The target is a DUF3237 domain-containing protein from Myxococcia, and the sequence used here may cover just one of its domains. The binder is an 83-residue minibinder. Nothing below is measured: the structures are computed, and every judgement of binding is inferred from them.

Target sequence: MAAGRVGVASLRDSGREEETMEPLELVPLCKAFIQVDQTIALERTPTGSLLIGELVDSVWEGERFSLRQRGRAAGDWLDVAPDGTARVDVRLTLESDEGALVFVQYTGRTNLETGAAYTCPQFRTGASGLEWLNRVQAVAKGHFDAETMTVTYPEIFEMR

Starting binder sequence: GKMIVRFKNEEKEMLIELTKDEERKVIVVDVYFRDKKKKEEELTKITTFIFDENSGFDTNLDFVKAILLKNVLKGMDVEVEEE

The site on the target comprises a strand running from Asp37 to Ala41, the loop residues Glu43 and Arg44, and the strand residues Ser49 and Leu51. It also takes in the loop from Leu112 to Thr114 and a patch formed by Phe144, Ala146, Glu147 and Met149. The binder's fourth strand pairs with the target strand through backbone hydrogen bonds from binder Thr48 and Ile50, and its helix lies alongside. Each round is compared with the baseline, the best design up to that point.

Round 1 changes binder leucine 68 to glutamate, which is predicted to be severely damaging. In the baseline this helix residue rests against target Phe144 and Met149. The variant yields no reliable bound structure, so its contacts are unknown, but burying a carboxylate against two nonpolar side chains probably costs hydration and offers nothing in return.

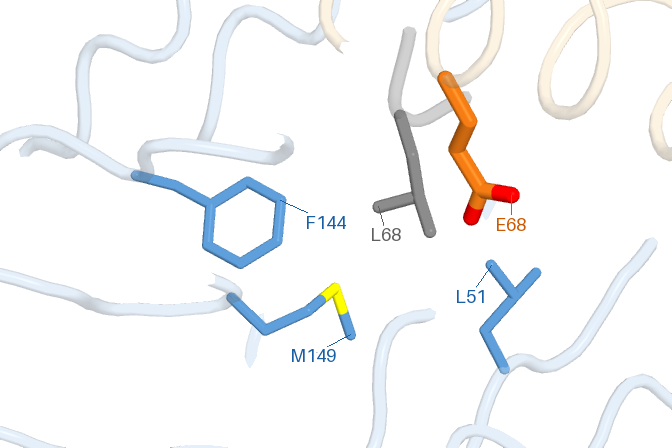
Binder leucine 68 to glutamate near target Leu51, Phe144 and Met149, with the old side chain in gray, the new one in orange and target residues in blue. These views use one predicted model apiece and draw its polar contacts as dashes; the text goes by what most predictions agree on, which may be fewer bonds.

In round 2, binder phenylalanine 51 to asparagine gives much lower predicted affinity. The ring projects from the fourth strand onto target Ala41 and Glu43, and without it the binder cannot be placed with confidence. A small polar amide presumably covers this surface poorly and may also weaken the pairing strand.

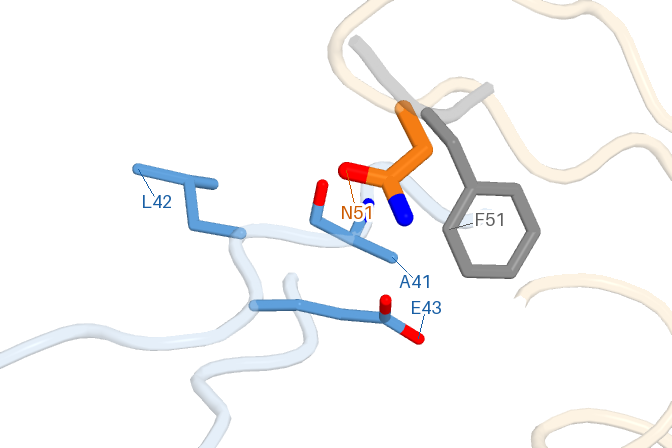
Binder phenylalanine 51 to asparagine, with target Ala41, Leu42 and Glu43.

Round 3 tests asparagine 60 to histidine in the binder helix, and predicted affinity is lower. Asn60 donates a hydrogen bond to target Glu43, whereas histidine only grazes that residue. Binder Ser55 loses its own hydrogen bond to Glu43 as well, suggesting that the larger ring disturbs the polar arrangement around the carboxylate.

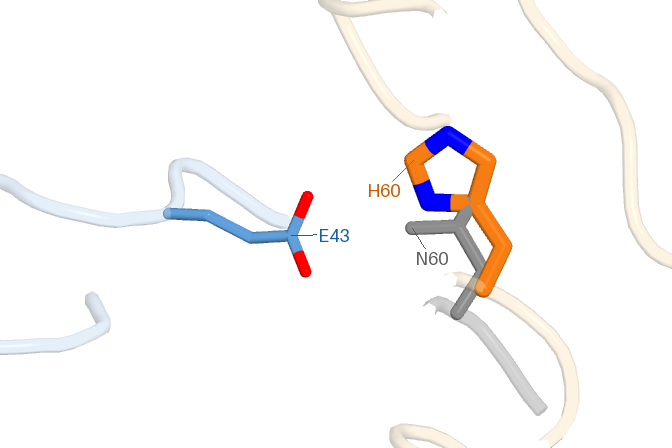
Binder asparagine 60 to histidine beside target Glu43.

Round 4 combines isoleucine 46 to asparagine with isoleucine 50 to serine, both in the binder's fourth strand, and the pair is predicted to be highly damaging. Ile46 ordinarily touches target Met149. Ile50 lies against target Gln38 and Ile40 while its backbone bonds to Thr39 and Ala41. No dependable complex emerges for the variant. Both replacements remove a nonpolar side chain well suited to a strand, and their effects cannot be separated.

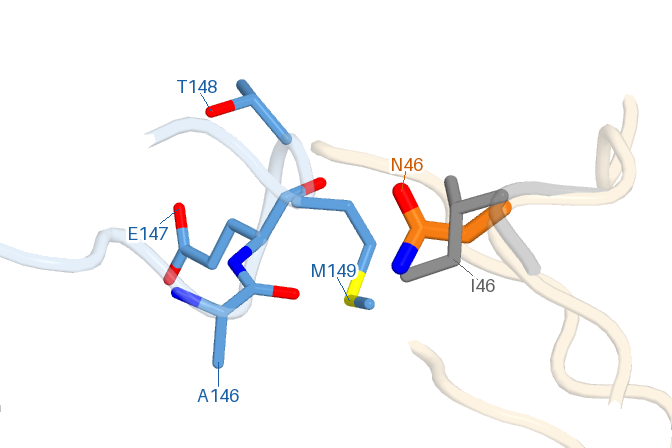
Binder isoleucine 46 to asparagine, overlaid on the earlier design's pose, with target Ala146, Glu147, Thr148 and Met149.

Round 5 pairs asparagine 60 to proline with aspartate 62 to asparagine in the binder helix. The combination is predicted to be tolerated, with about the same affinity, and the baseline stays. Proline gives up the hydrogen bond to target Glu43, and position 62 has no persistent target contact in either form. Unless the second replacement compensates, that bond appears dispensable. The penalty for histidine may therefore reflect its bulk or its effect on binder Ser55.

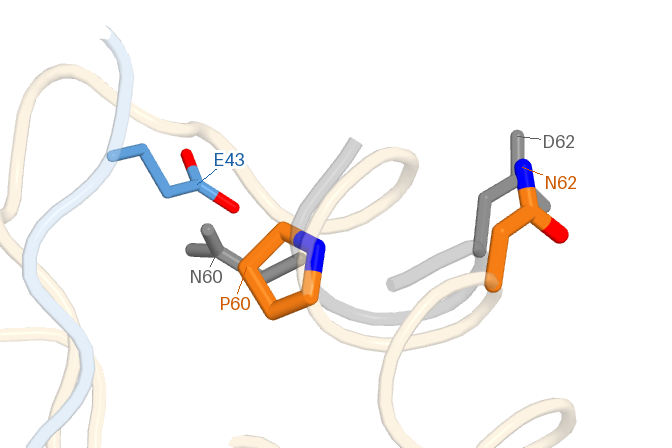
Binder asparagine 60 to proline and aspartate 62 to asparagine, with target Glu43.

In round 6, binder threonine 44 to lysine and leucine 69 to phenylalanine are together predicted to be advantageous, and both enter the baseline. Position 44, on the fourth strand, makes no lasting target contact before or after. On the helix, Leu69 scarcely reaches target Ala146, while Phe69 settles against both Ala146 and Met149. Elsewhere, binder Ile67 gains contact with target Val80, and binder Asp52 approaches the like-charged target Glu43. Fuller coverage of the nonpolar patch is a plausible explanation, although this round cannot assign the gain to either replacement.

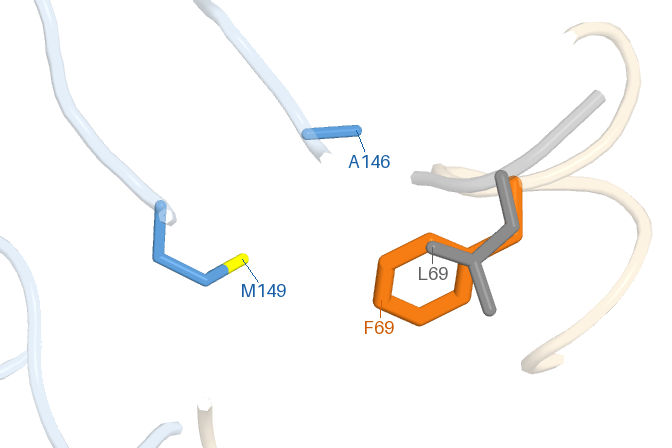
Binder leucine 69 to phenylalanine, with target Ala146 and Met149.

Round 7 changes binder isoleucine 67 to phenylalanine, for which predicted affinity is lower. From the helix, isoleucine contacts target Leu51, Val80 and Leu112. The ring keeps Leu51 and Leu112 but exchanges Val80 for Leu78. Both residues make nonpolar contacts, so these do not clearly explain the loss, though the rigid ring may be a poorer fit.

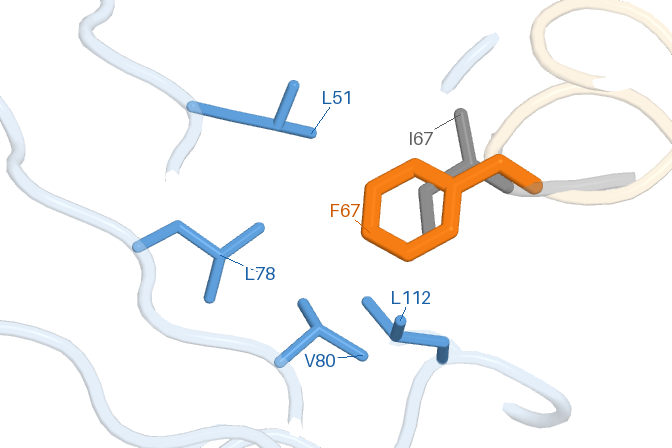
Binder isoleucine 67 to phenylalanine among target Leu51, Leu78, Val80 and Leu112.

Round 8 introduces binder lysine 38 to aspartate and isoleucine 46 to proline, a combination predicted to be damaging. Loop position 38 has no steady contact with the target in either form. Ile46, which in this baseline touches target Glu147 and Met149, loses both contacts as proline, and neighbouring Thr47 loses its hydrogen bond to the backbone of target Asp37. Proline lacks an amide hydrogen and tends to distort strands, making it the likelier cause, but it is not tested alone.

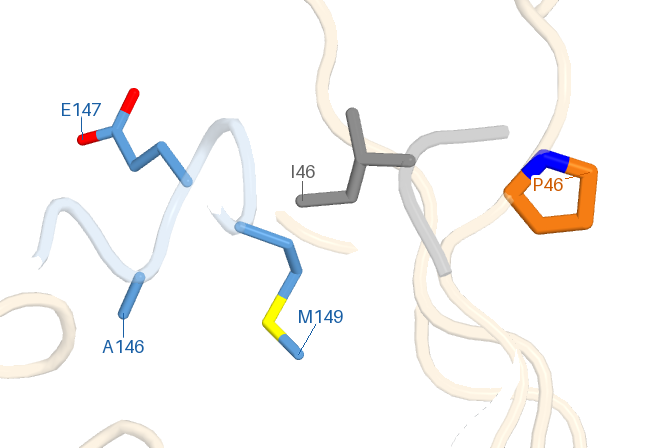
Binder isoleucine 46 to proline, with target Ala146, Glu147 and Met149.

With binder asparagine 54 to glutamate in round 9, predicted affinity is higher, and the replacement is carried forward. The asparagine, in the loop after the fourth strand, only brushes target Arg44. Glutamate lies along the arginine and forms a salt bridge with it. Extra length and a negative charge apparently suit this partner, which also pairs with binder Asp52.

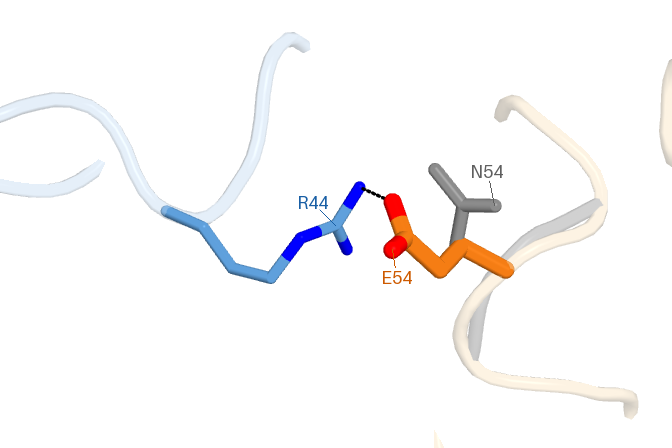
Binder asparagine 54 to glutamate beside target Arg44.

Round 10 changes binder asparagine 71 to proline and is predicted to be damaging. Asn71 hydrogen bonds to the backbone of target Glu113, whereas proline merely leans against that residue. Binder Ile67 also loses contact with target Leu51, and binder Leu68 with target Met149. Proline probably both removes a polar anchor and bends the preceding turn of the helix.

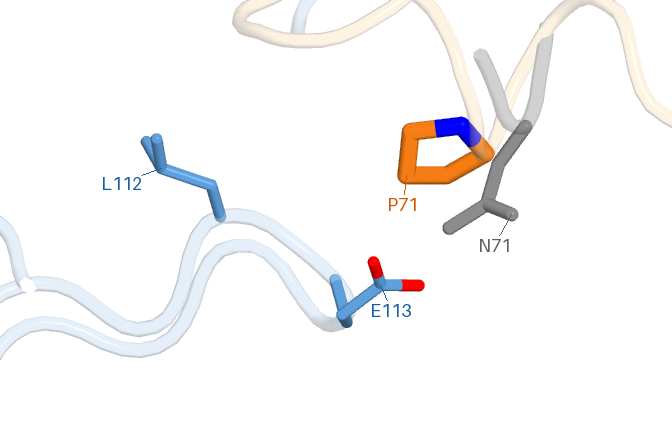
Binder asparagine 71 to proline, with target Leu112 and Glu113.

In round 11, binder leucine 68 to isoleucine is predicted to be advantageous and joins the baseline. Isoleucine keeps the contact with target Phe144 but releases Met149. Binder Val72 gains contact with target Ala146, while binder Ile67 parts from target Leu51, Val80 and Leu112. The lost contacts make the gain hard to explain. Unlike glutamate, isoleucine keeps the position nonpolar, and its different branching may reseat the helix toward Ala146.

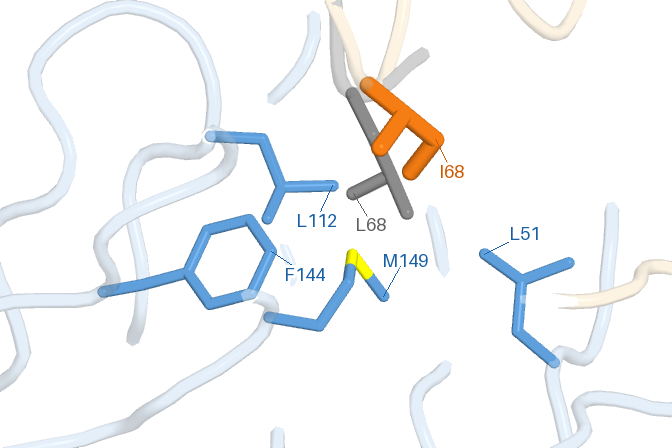
Binder leucine 68 to isoleucine, with target Leu51, Leu112, Phe144 and Met149.

Round 12 makes two replacements in the binder sheet, threonine 19 to valine and aspartate 35 to asparagine. They are predicted to be tolerated, with no clear change in affinity, and are not retained. Position 19 stays out of regular contact with the target. Asp35 sits near the like-charged target Glu147, and the neutral amide hardly touches it. Removing this apparent repulsion brings no evident benefit, perhaps because binder Lys12 already offsets the charge.

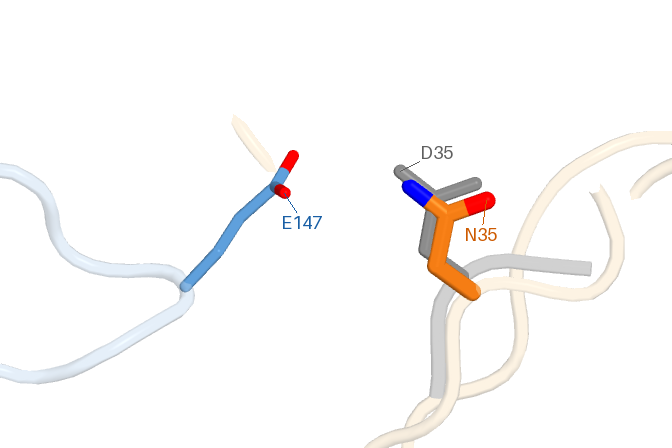
Binder aspartate 35 to asparagine near target Glu147.

Round 13 tests binder lysine 12 to asparagine, and predicted affinity is far lower. Lys12 extends from the second strand to lie against target Glu147 and form a salt bridge. The shorter, neutral asparagine makes only marginal contact. The size of the loss suggests that this ion pair is a major anchor, and its removal may also leave binder Asp35 facing Glu147 without a countercharge.

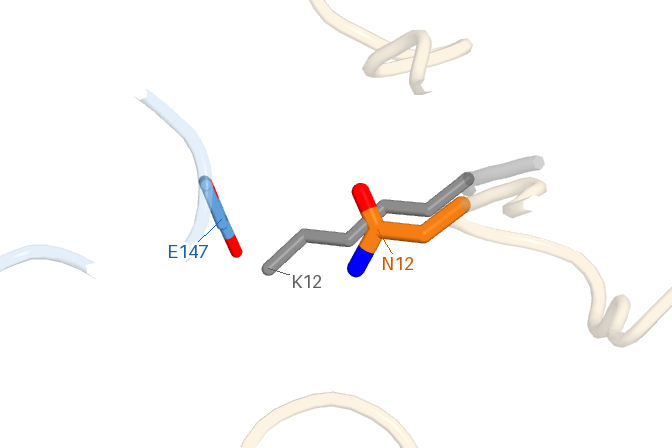
Binder lysine 12 to asparagine beside target Glu147.

In round 14, binder serine 55 to threonine is predicted to be damaging. This loop serine hydrogen bonds to both target Glu43 and Arg44, while threonine only rests against Glu43. Binder Glu54 also stops lying along Arg44, and binder Asn60 loses its bond to Glu43. Although the hydroxyl is preserved, the added methyl group seems to crowd a closely fitted polar junction.

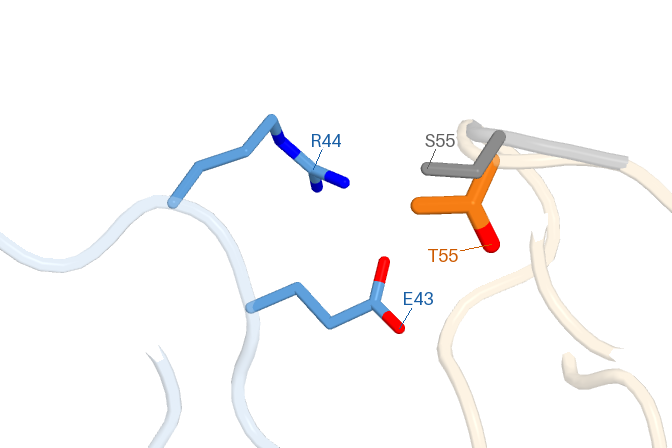
Binder serine 55 to threonine, with target Glu43 and Arg44.

Round 15 combines binder serine 55 to threonine with asparagine 71 to proline, and predicted affinity is lower. Here threonine does hydrogen bond to target Glu43, but the bond to Arg44 and the one from binder Asn60 to Glu43 are again missing. Pro71 loses the bond to the target Glu113 backbone and only skims Leu112 and Glu113. Each replacement is unfavorable alone, and neither rescues the other.

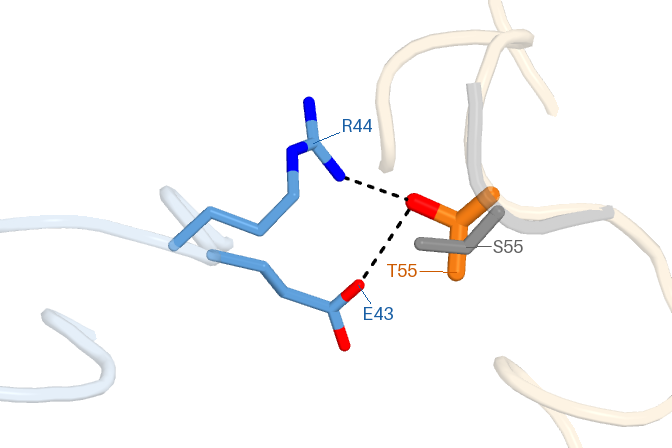
Binder serine 55 to threonine, with target Glu43 and Arg44.

Round 16 returns binder phenylalanine 69 to leucine, which is predicted to be strongly damaging. Phenylalanine covers target Ala146 and Met149, whereas leucine contacts target Leu112 and Gly115, suggesting a shift in how the helix sits. Because binder Lys44 remains, this round isolates position 69 and supports the ring as a contributor in round 6. Its importance may be greater now that binder position 68 no longer reaches Met149.

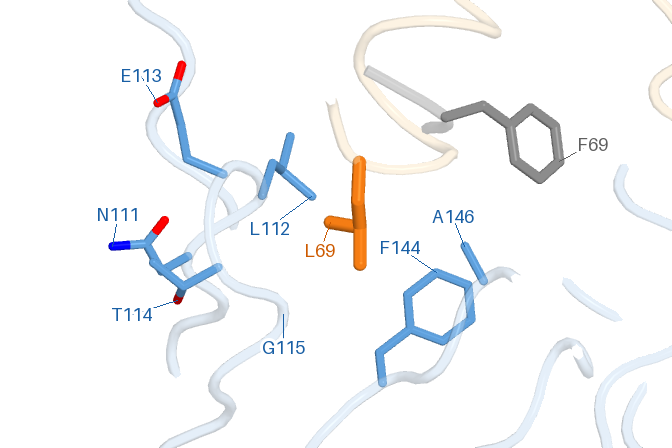
Binder phenylalanine 69 to leucine, with target Leu112, Gly115, Phe144 and Ala146 among the residues drawn.

The best design is the baseline established in round 11. It carries threonine 44 to lysine, asparagine 54 to glutamate, leucine 68 to isoleucine and leucine 69 to phenylalanine. Its interface is modelled with confidence, and its predicted affinity is much higher than that of the starting binder.

Final binder sequence: GKMIVRFKNEEKEMLIELTKDEERKVIVVDVYFRDKKKKEEELKKITTFIFDEESGFDTNLDFVKAIIFKNVLKGMDVEVEEE

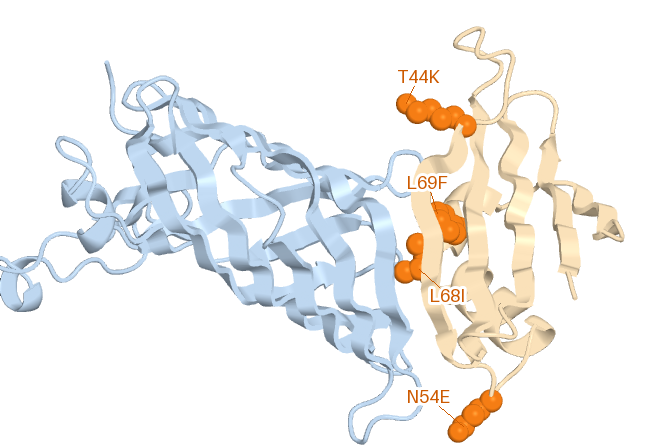
The whole final complex, with the target in pale blue, the binder in pale orange and side chains that differ from the start as orange spheres.

For this target, the predictions favor a binder strand paired with target Thr39 and Ala41, carrying phenylalanine at binder position 51 and, on the evidence of combined replacements only, isoleucines at 46 and 50. On the binder helix, they favor isoleucine at 68 against target Phe144 and an aromatic ring at 69 over target Ala146 and Met149. The preferred polar anchors on the binder are Lys12 opposite target Glu147, Glu54 opposite target Arg44, a small Ser55 bridging target Glu43 and Arg44, and Asn71 at the target Glu113 backbone. The predictions disfavor a negative charge at binder position 68, a small polar residue at 51, loss of the positive charge at 12, added bulk at 55, 60 or 67, and proline at 71 or, probably, 46.